# Mutating a minibinder against ribosomal protein uS8

An arginine on a loop stood out at this site, with several binder residues gathered around it. It belonged to our target, small ribosomal subunit protein uS8 from the PVC group of bacteria.

Here was the target: MSLSDPIADLLTRIRNAKSARHRFVVFRPSKVKLAVIKVLQENGFVGECLVNEEKREARLFLKYANGREPVLKGLKRMSSPSARQYVGYLEIPIVYGGMGVAIVSTSKGIRDGKAARRDRLGGELLCVVW

And here was the 81-residue starting minibinder: MINMKELKEELKKLFKKYRGNRQSNRLTYDAVKIAKKIANKVSVEEYEKALKEALGFISDDDEWNFKYFKKVFKKIKKEAQ

Predicted complex (target, then binder):
């Protein structure tokens, strides 16, 4: 069902909505999904994320330049349940010279690559975005 | 000064314009333009009242839109200070 790779499912939903120039993405919230989204928000890629706990439904609002061009250009799933990818803090990729971000699951929580590297934390390389 | 009836009618017109295409990112763009024009003239409470009346709460989307645009207006108003 949807338990095989919830992060990949979220990224696909975002990719499809962005391509269709939709206002928001509907998804079922989880701690991991919301943590990934928080990193995206902090780096300016997406807008507000609203959660309805009773319905177990969330809406992530996307950002567009001049109402037309998505701010988030692309997303790539790195680690997967069938082929986990772990990196040391020095191995965290620099995405497009720093214009994009890597998202890493560390012992201290989910971080962008810059924060993880600064804190000398490696972990599972979840995805990269630009 | 503040013309709350004009604000309510402008918001009603906006949501009516996008009734058949509520997913369009243009809805948010147009709503933000309205919010920016009035950010220094209207309190959060006044905006929320006009927004609530304009949405009418006929569909589930109206509740999501109320929460979203209320949050966006608060942010715009803070940035205008």
């Amino acid at each position: 069902m949807s338990l095989s790779d919830p992060i990949a499912d979220l990224l696909t939903r975002i990719r499809n909505a962005k391509s269709a120039r939709h206002r928001f993405v509907v998804f079922r919230p989880s701690k991991v999904k919301l943590a990934v989204i928080k990193v995206l928000q902090e780096n300016g890629f997406v807008g507000e994320c609203l959660v309805n706990e009773e319905k177990r439904e969330a809406r992530l609002f996307l950002k567009y330049a001049n109402g037309r061009e998505p701010v988030l250009k692309g997303l790539k799933r790195m680690s997967s349940p069938s082929a986990r990818q772990y990196v040391g803090y020095l191995e965290i990729p620099i995405v497009y010279g720093g214009m994009g971000v890597a998202i890493v699951s560390t012992s201290k929580g989910i971080r962008d690559g810059k924060a993880a590297r600064r804190d000398r934390l490696g972990g599972e390389l979840l995805c990269v975005v630009w | 000064m503040i013309n709350m009836k004009e604000l309510k009618e402008e918001l009603k017109k906006l949501f009516k314009k996008y009734r058949g295409n509520r997913q369009s990112n243009r809805l948010t763009y147009d709503a933000v333009k309205i919010a920016k024009k009035i950010a220094n003239k209207v309190s959060v409470e006044e905006y929320e009242k006009a927004l609530k009346e304009a949405l009418g709460f006929i569909s589930d989307d109206d509740e999501w839109n109320f929460k979203y645009f209320k949050k966006v207006f608060k942010k715009i108003k803070k940035e205008a200070q």

Nothing was measured in a lab: every structure and every outcome was computed.

That arginine, target Arg23, met a binder loop and helices 2 and 4. On one side, helix 2 lay against the target loop from Tyr64 to Arg68. On the other, helix 4 set binder Trp64 and Tyr68 on the target's strands. Each trial mutated the best design so far, which we will call the parent sequence.

## Trial 1: S24F and D61E

Applied to this binder, S24F and D61E were predicted to be severely detrimental to binding. Binder Ser24 had only grazed target Arg21 and Arg23, while Asp61 had formed a salt bridge with target Arg59. The variant could not be placed reliably, so its contacts offered no explanation.

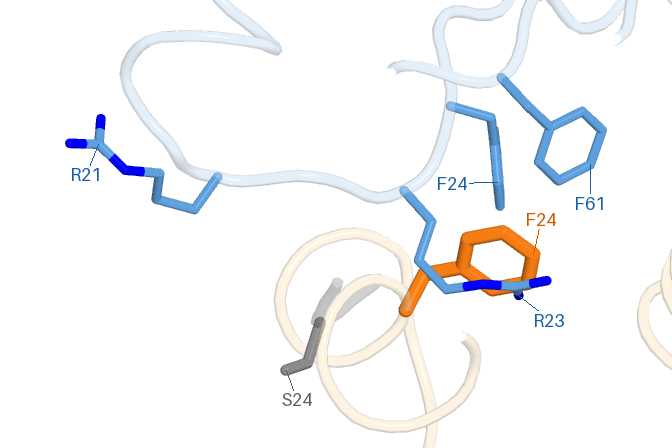
S24F overlaid on the parent's pose near target Arg21 and Arg23, with the old side chain gray, the new one orange and target residues blue. Each close-up shows one of several predicted models, with close polar atoms joined by dashes; the discussion ignores those that don't recur across predictions.

## Trial 2: D61Q and W64E

With D61Q and W64E, the binder likely ranked far below the parent sequence. Binder Trp64 had covered target Leu50, Asn52 and Glu57 through Arg59. No trustworthy pose emerged, but losing both that broad ring and the charge facing target Arg59 plausibly undermined helix 4's hold.

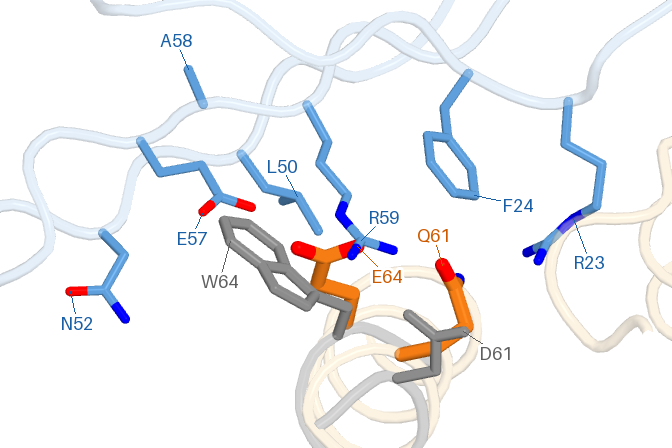
D61Q and W64E overlaid on the parent's pose near target Leu50, Asn52 and Arg59.

## Trial 3: N65E

The N65E form of the binder was predicted to grip the target more tightly. On helix 4, Asn65 had hydrogen-bonded to target Arg23, and glutamate turned that into a salt bridge. A full negative charge probably suited the arginine better than a neutral amide. This became the parent sequence.

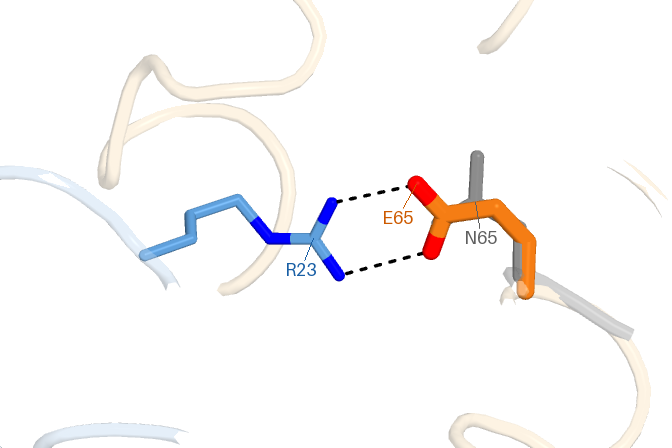
N65E beside target Arg23.

## Trial 4: T28D

T28D left the modelled binder about as sticky as before. On helix 2, aspartate replaced threonine's hydrogen bond to target Arg23 with packing and a salt bridge. Binder Asn25 and Arg26 gained hydrogen bonds to the target's backbone, but binder Gln23 lost those made by its side chain. Perhaps the changes cancelled; the mutation was not kept.

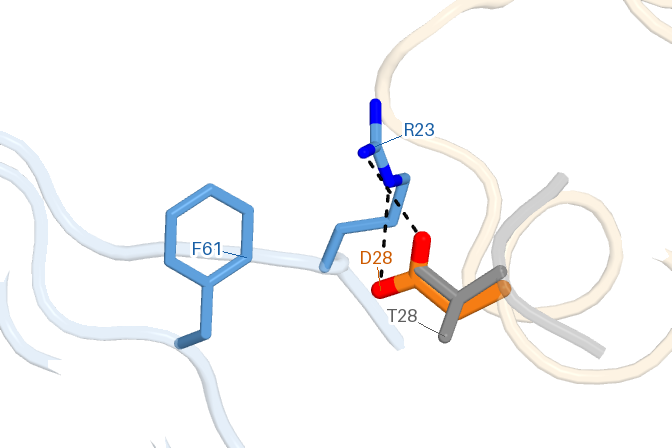
T28D with target Arg23 and Phe61.

## Trial 5: Q23L and T28E

Together, Q23L and T28E were predicted to harm binding greatly. Binder Glu28 formed a salt bridge with target Arg23. In the binder's loop, Leu23 still rested on target His22 and Phe24, but lacked glutamine's side-chain hydrogen bonds to the target backbone. Either that loss or the longer acid could have been responsible.

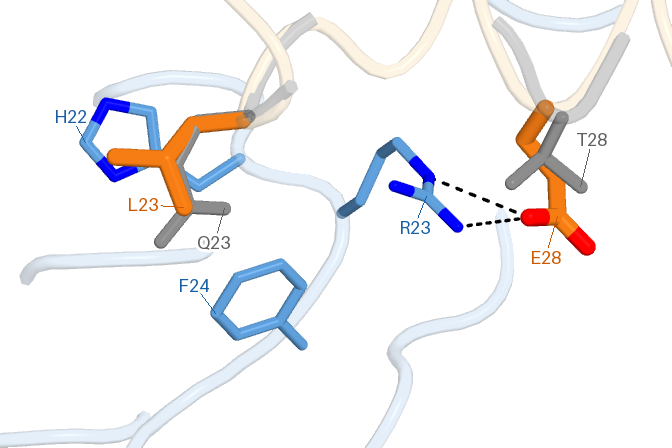
Q23L and T28E with target His22, Arg23 and Phe24.

## Trial 6: Q23F and L27Q

With Q23F and L27Q, the binder likely fell far below the parent sequence. Binder Phe23 leaned on target Arg23 without glutamine's hydrogen bonds, and binder Gln27 gave up leucine's packing on that arginine. Binder Arg22 lost its backbone bond there too, suggesting that the loop had slipped.

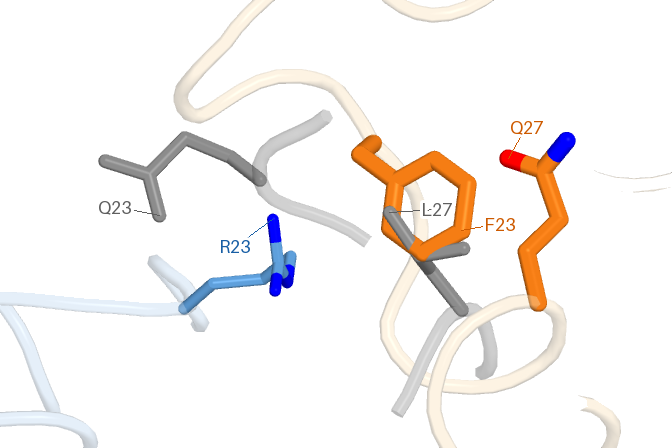
Q23F and L27Q near target Arg23, with the old binder overlaid on the new pose.

## Trial 7: N25W and K75Y

The form carrying N25W and K75Y was expected to grip less tightly. Binder residue 25, in helix 2, moved from target Tyr64 to Gly67 and Arg68, and binder Tyr29 left target Asn66. On helix 4, tyrosine offered no steady replacement for Lys75's salt bridge to target Glu48. Either mutation could have mattered.

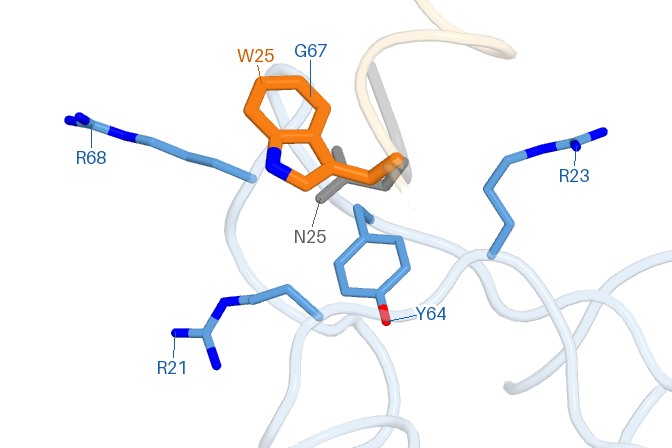
N25W with target Tyr64, Gly67 and Arg68.

## Trial 8: N25Y and W64F

N25Y and W64F rendered the modelled binder much less sticky. Binder Tyr25 reached more of the target's loops, but binder Tyr29 again lost target Asn66. Meanwhile, the binder's smaller Phe64 no longer touched target Val51 or Ala58. More contact in one place apparently could not offset losses elsewhere.

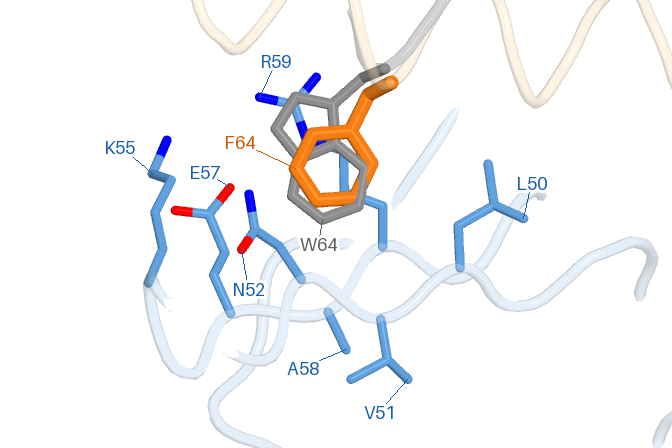
W64F with target Leu50, Val51, Ala58 and Arg59.

## Trial 9: W64Y

Applied alone, W64Y was predicted to be detrimental to binding. The tyrosine hydrogen-bonded to the side chain and backbone of target Glu57, yet lost target Val51 and Ala58. We could infer that this stretch of strands favored tryptophan's broad surface over added polar bonds.

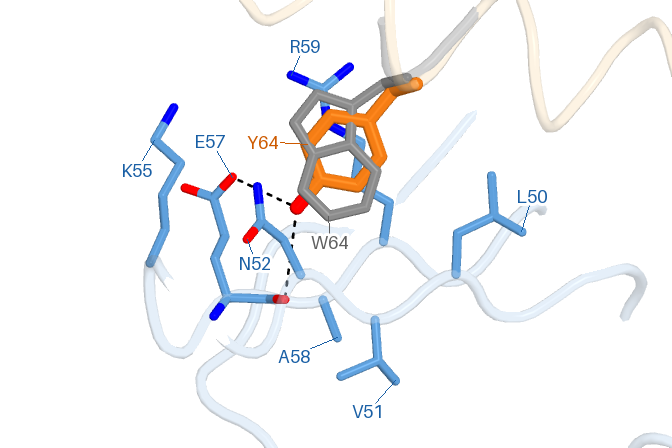
W64Y with target Val51, Glu57 and Ala58.

## Trial 10: Q23Y and Y68F

With Q23Y and Y68F, the binder likely ranked far beneath the parent sequence. The pair removed binder Gln23's hydrogen-bonding amide and the hydroxyl of binder Tyr68, whose side chain had rested on target Glu48 and Phe61. The pose was too uncertain to show what replaced those contacts.

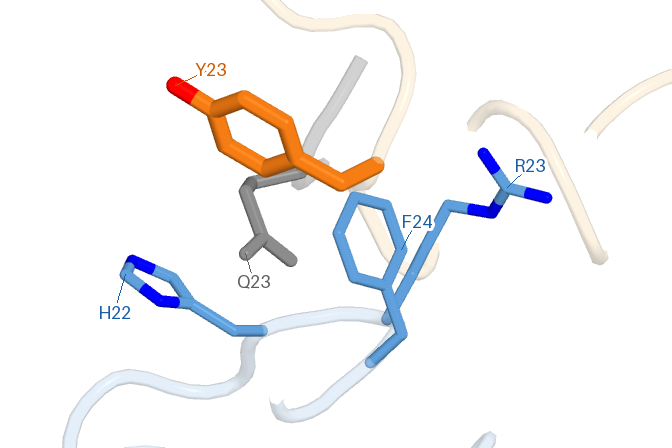
Q23Y overlaid on the parent's pose near target His22, Arg23 and Phe24.

## Trial 11: N25S and E65L

The N25S and E65L form was predicted to hold the target far more loosely. Binder Asn25 had touched target Tyr64, and binder Glu65 had paired with target Arg23. Leucine could not supply that charge, making it a reasonable suspect, though two mutations and no dependable pose left the cause open.

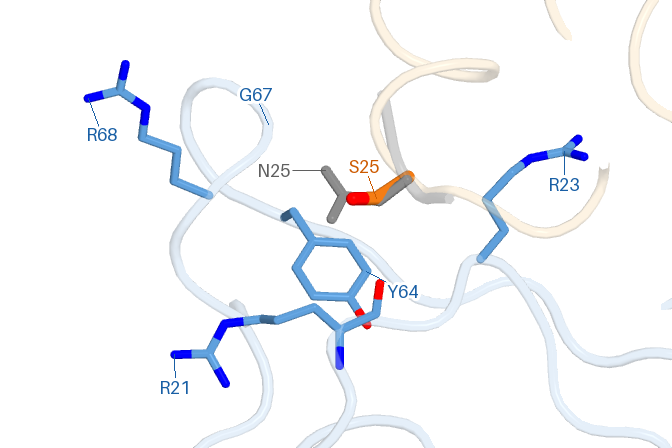
N25S overlaid on the parent's pose near target Arg21, Tyr64 and Gly67.

## Trial 12: Q23Y and W64D

Q23Y and W64D made the binder far less sticky in the prediction. Again, no reliable placement was found. The binder had given up both its amide at the target's Arg23 loop and its large ring on the strands, plausibly weakening two anchors at once.

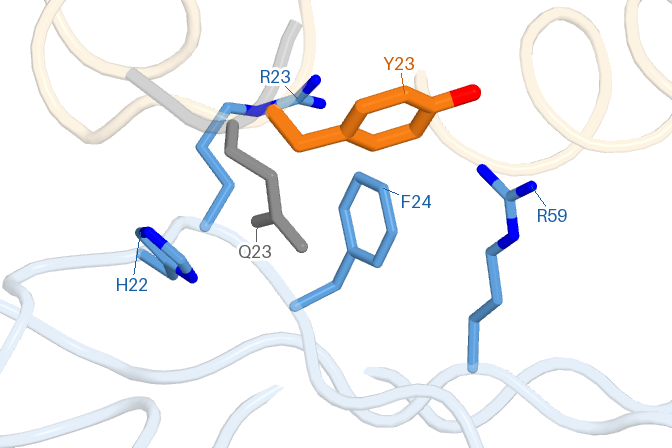
Q23Y overlaid on the parent's pose with target His22, Arg23, Phe24 and Arg59.

## Trial 13: S24N and T28D

Applied together, S24N and T28D were predicted to benefit binding. Binder Asp28 again paired with target Arg23, this time with binder Gln23's bonds intact, and binder Arg26 gained a hydrogen bond to target Asn66's backbone. Remember that T28D alone had been neutral, so S24N seemed to matter. Yet binder Asn24, like the serine, only brushed target Arg23; perhaps it helped by shaping the loop. Both mutations were carried forward.

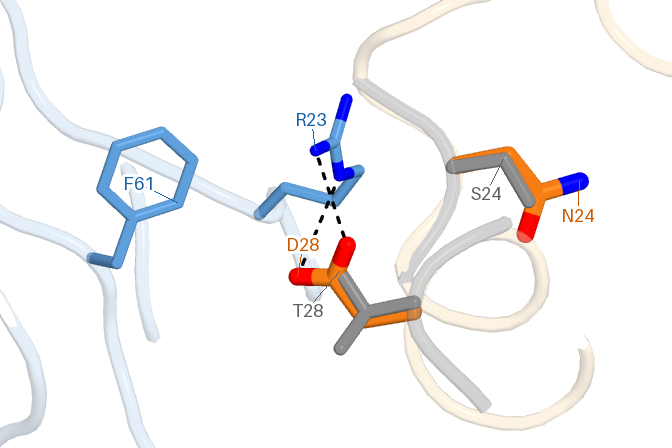
S24N and T28D with target Arg23 and Phe61.

## Trial 14: K71A

With K71A, the binder likely ranked alongside the parent sequence. Lys71, on helix 4, had lain against target Glu48 and Leu50, whereas alanine reached only Glu48. The long side chain seemed dispensable, but the parent sequence stayed unchanged.

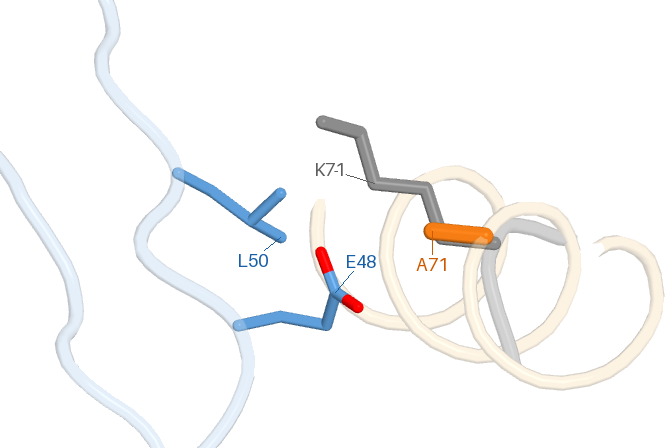
K71A with target Glu48 and Leu50.

## Trial 15: D60A and Y68R

The D60A and Y68R form was expected to grip less firmly. Alanine removed binder Asp60's salt bridge to target Lys55. The new arginine still touched target Phe61 but brought positive charge near target Arg23, and binder Lys75 lost its bridge to target Glu48. Poorer charge matching was a plausible cause, though neither mutation was isolated.

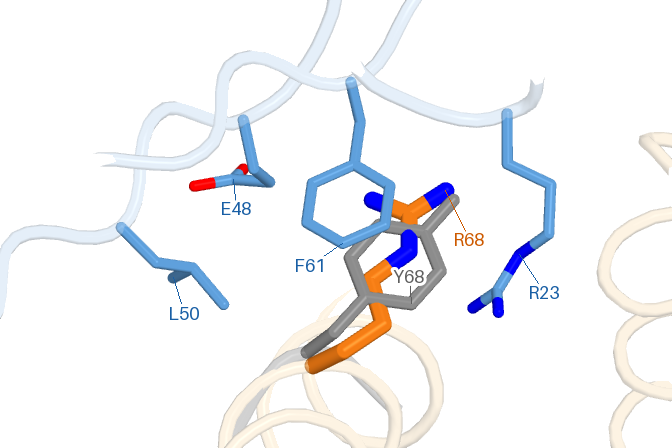
Y68R with target Arg23, Glu48 and Phe61.

## Trial 16: R22P and N25P

R22P and N25P rendered the modelled binder stickier. Binder Pro22 preserved the backbone hydrogen bond to target Arg23. Binder Pro25 stayed against target Arg21 and Tyr64 and traded a hydrogen bond to target Gly67 for packing, while binder Arg26 settled onto target Gly67 and Arg68. Proline restricts backbone motion, so the pair may have steadied the passage from loop to helix 2. Both were kept.

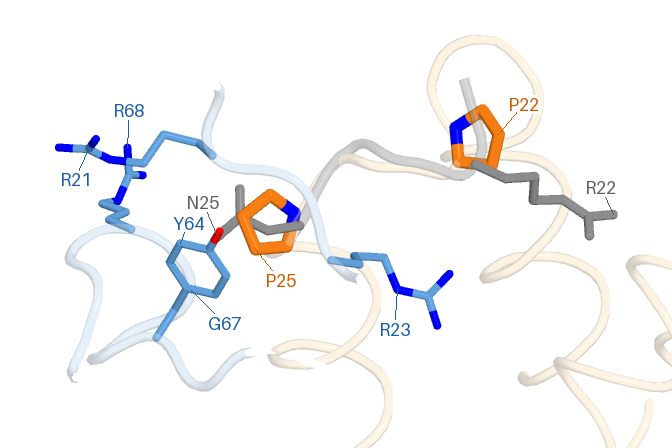
R22P and N25P with target Arg21, Arg23, Tyr64 and Gly67.

## What this target wanted

The best design combined R22P, S24N, N25P, T28D and N65E. It was predicted to bind far better than the starting design, with a confidently modelled interface.

Here was its sequence: MINMKELKEELKKLFKKYRGNPQNPRLDYDAVKIAKKIANKVSVEEYEKALKEALGFISDDDEWEFKYFKKVFKKIKKEAQ

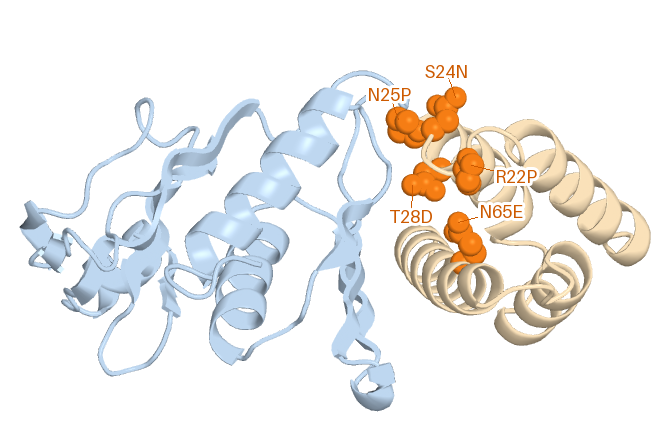
The whole final complex, with the target pale blue, the binder pale orange and side chains that differed from the start as orange spheres.

So what did the predictions favor? Around target Arg23, they favored acids at binder positions 65 and 28: glutamate helped on its own at 65, while aspartate at 28 brought a gain only alongside binder Asn24. Binder Leu27 packed against the same arginine, and binder Gln23 bonded to the backbone there. Every variant replacing that glutamine fared far worse, although each carried a second mutation.

On the target's strands, they favored binder Trp64, with binder Tyr68 retained nearby. Binder Asp60, Asp61 and Lys75 matched the charges of target Lys55, Arg59 and Glu48, while binder position 71 tolerated alanine. Facing the target's loops, prolines at binder positions 22 and 25 were favored as a pair.

The predictions argued against shrinking binder Trp64. More tentatively, since those mutations came in pairs, they argued against bulky aromatics at binder positions 23 to 25, removing salt bridges, and placing a positive charge beside target Arg23.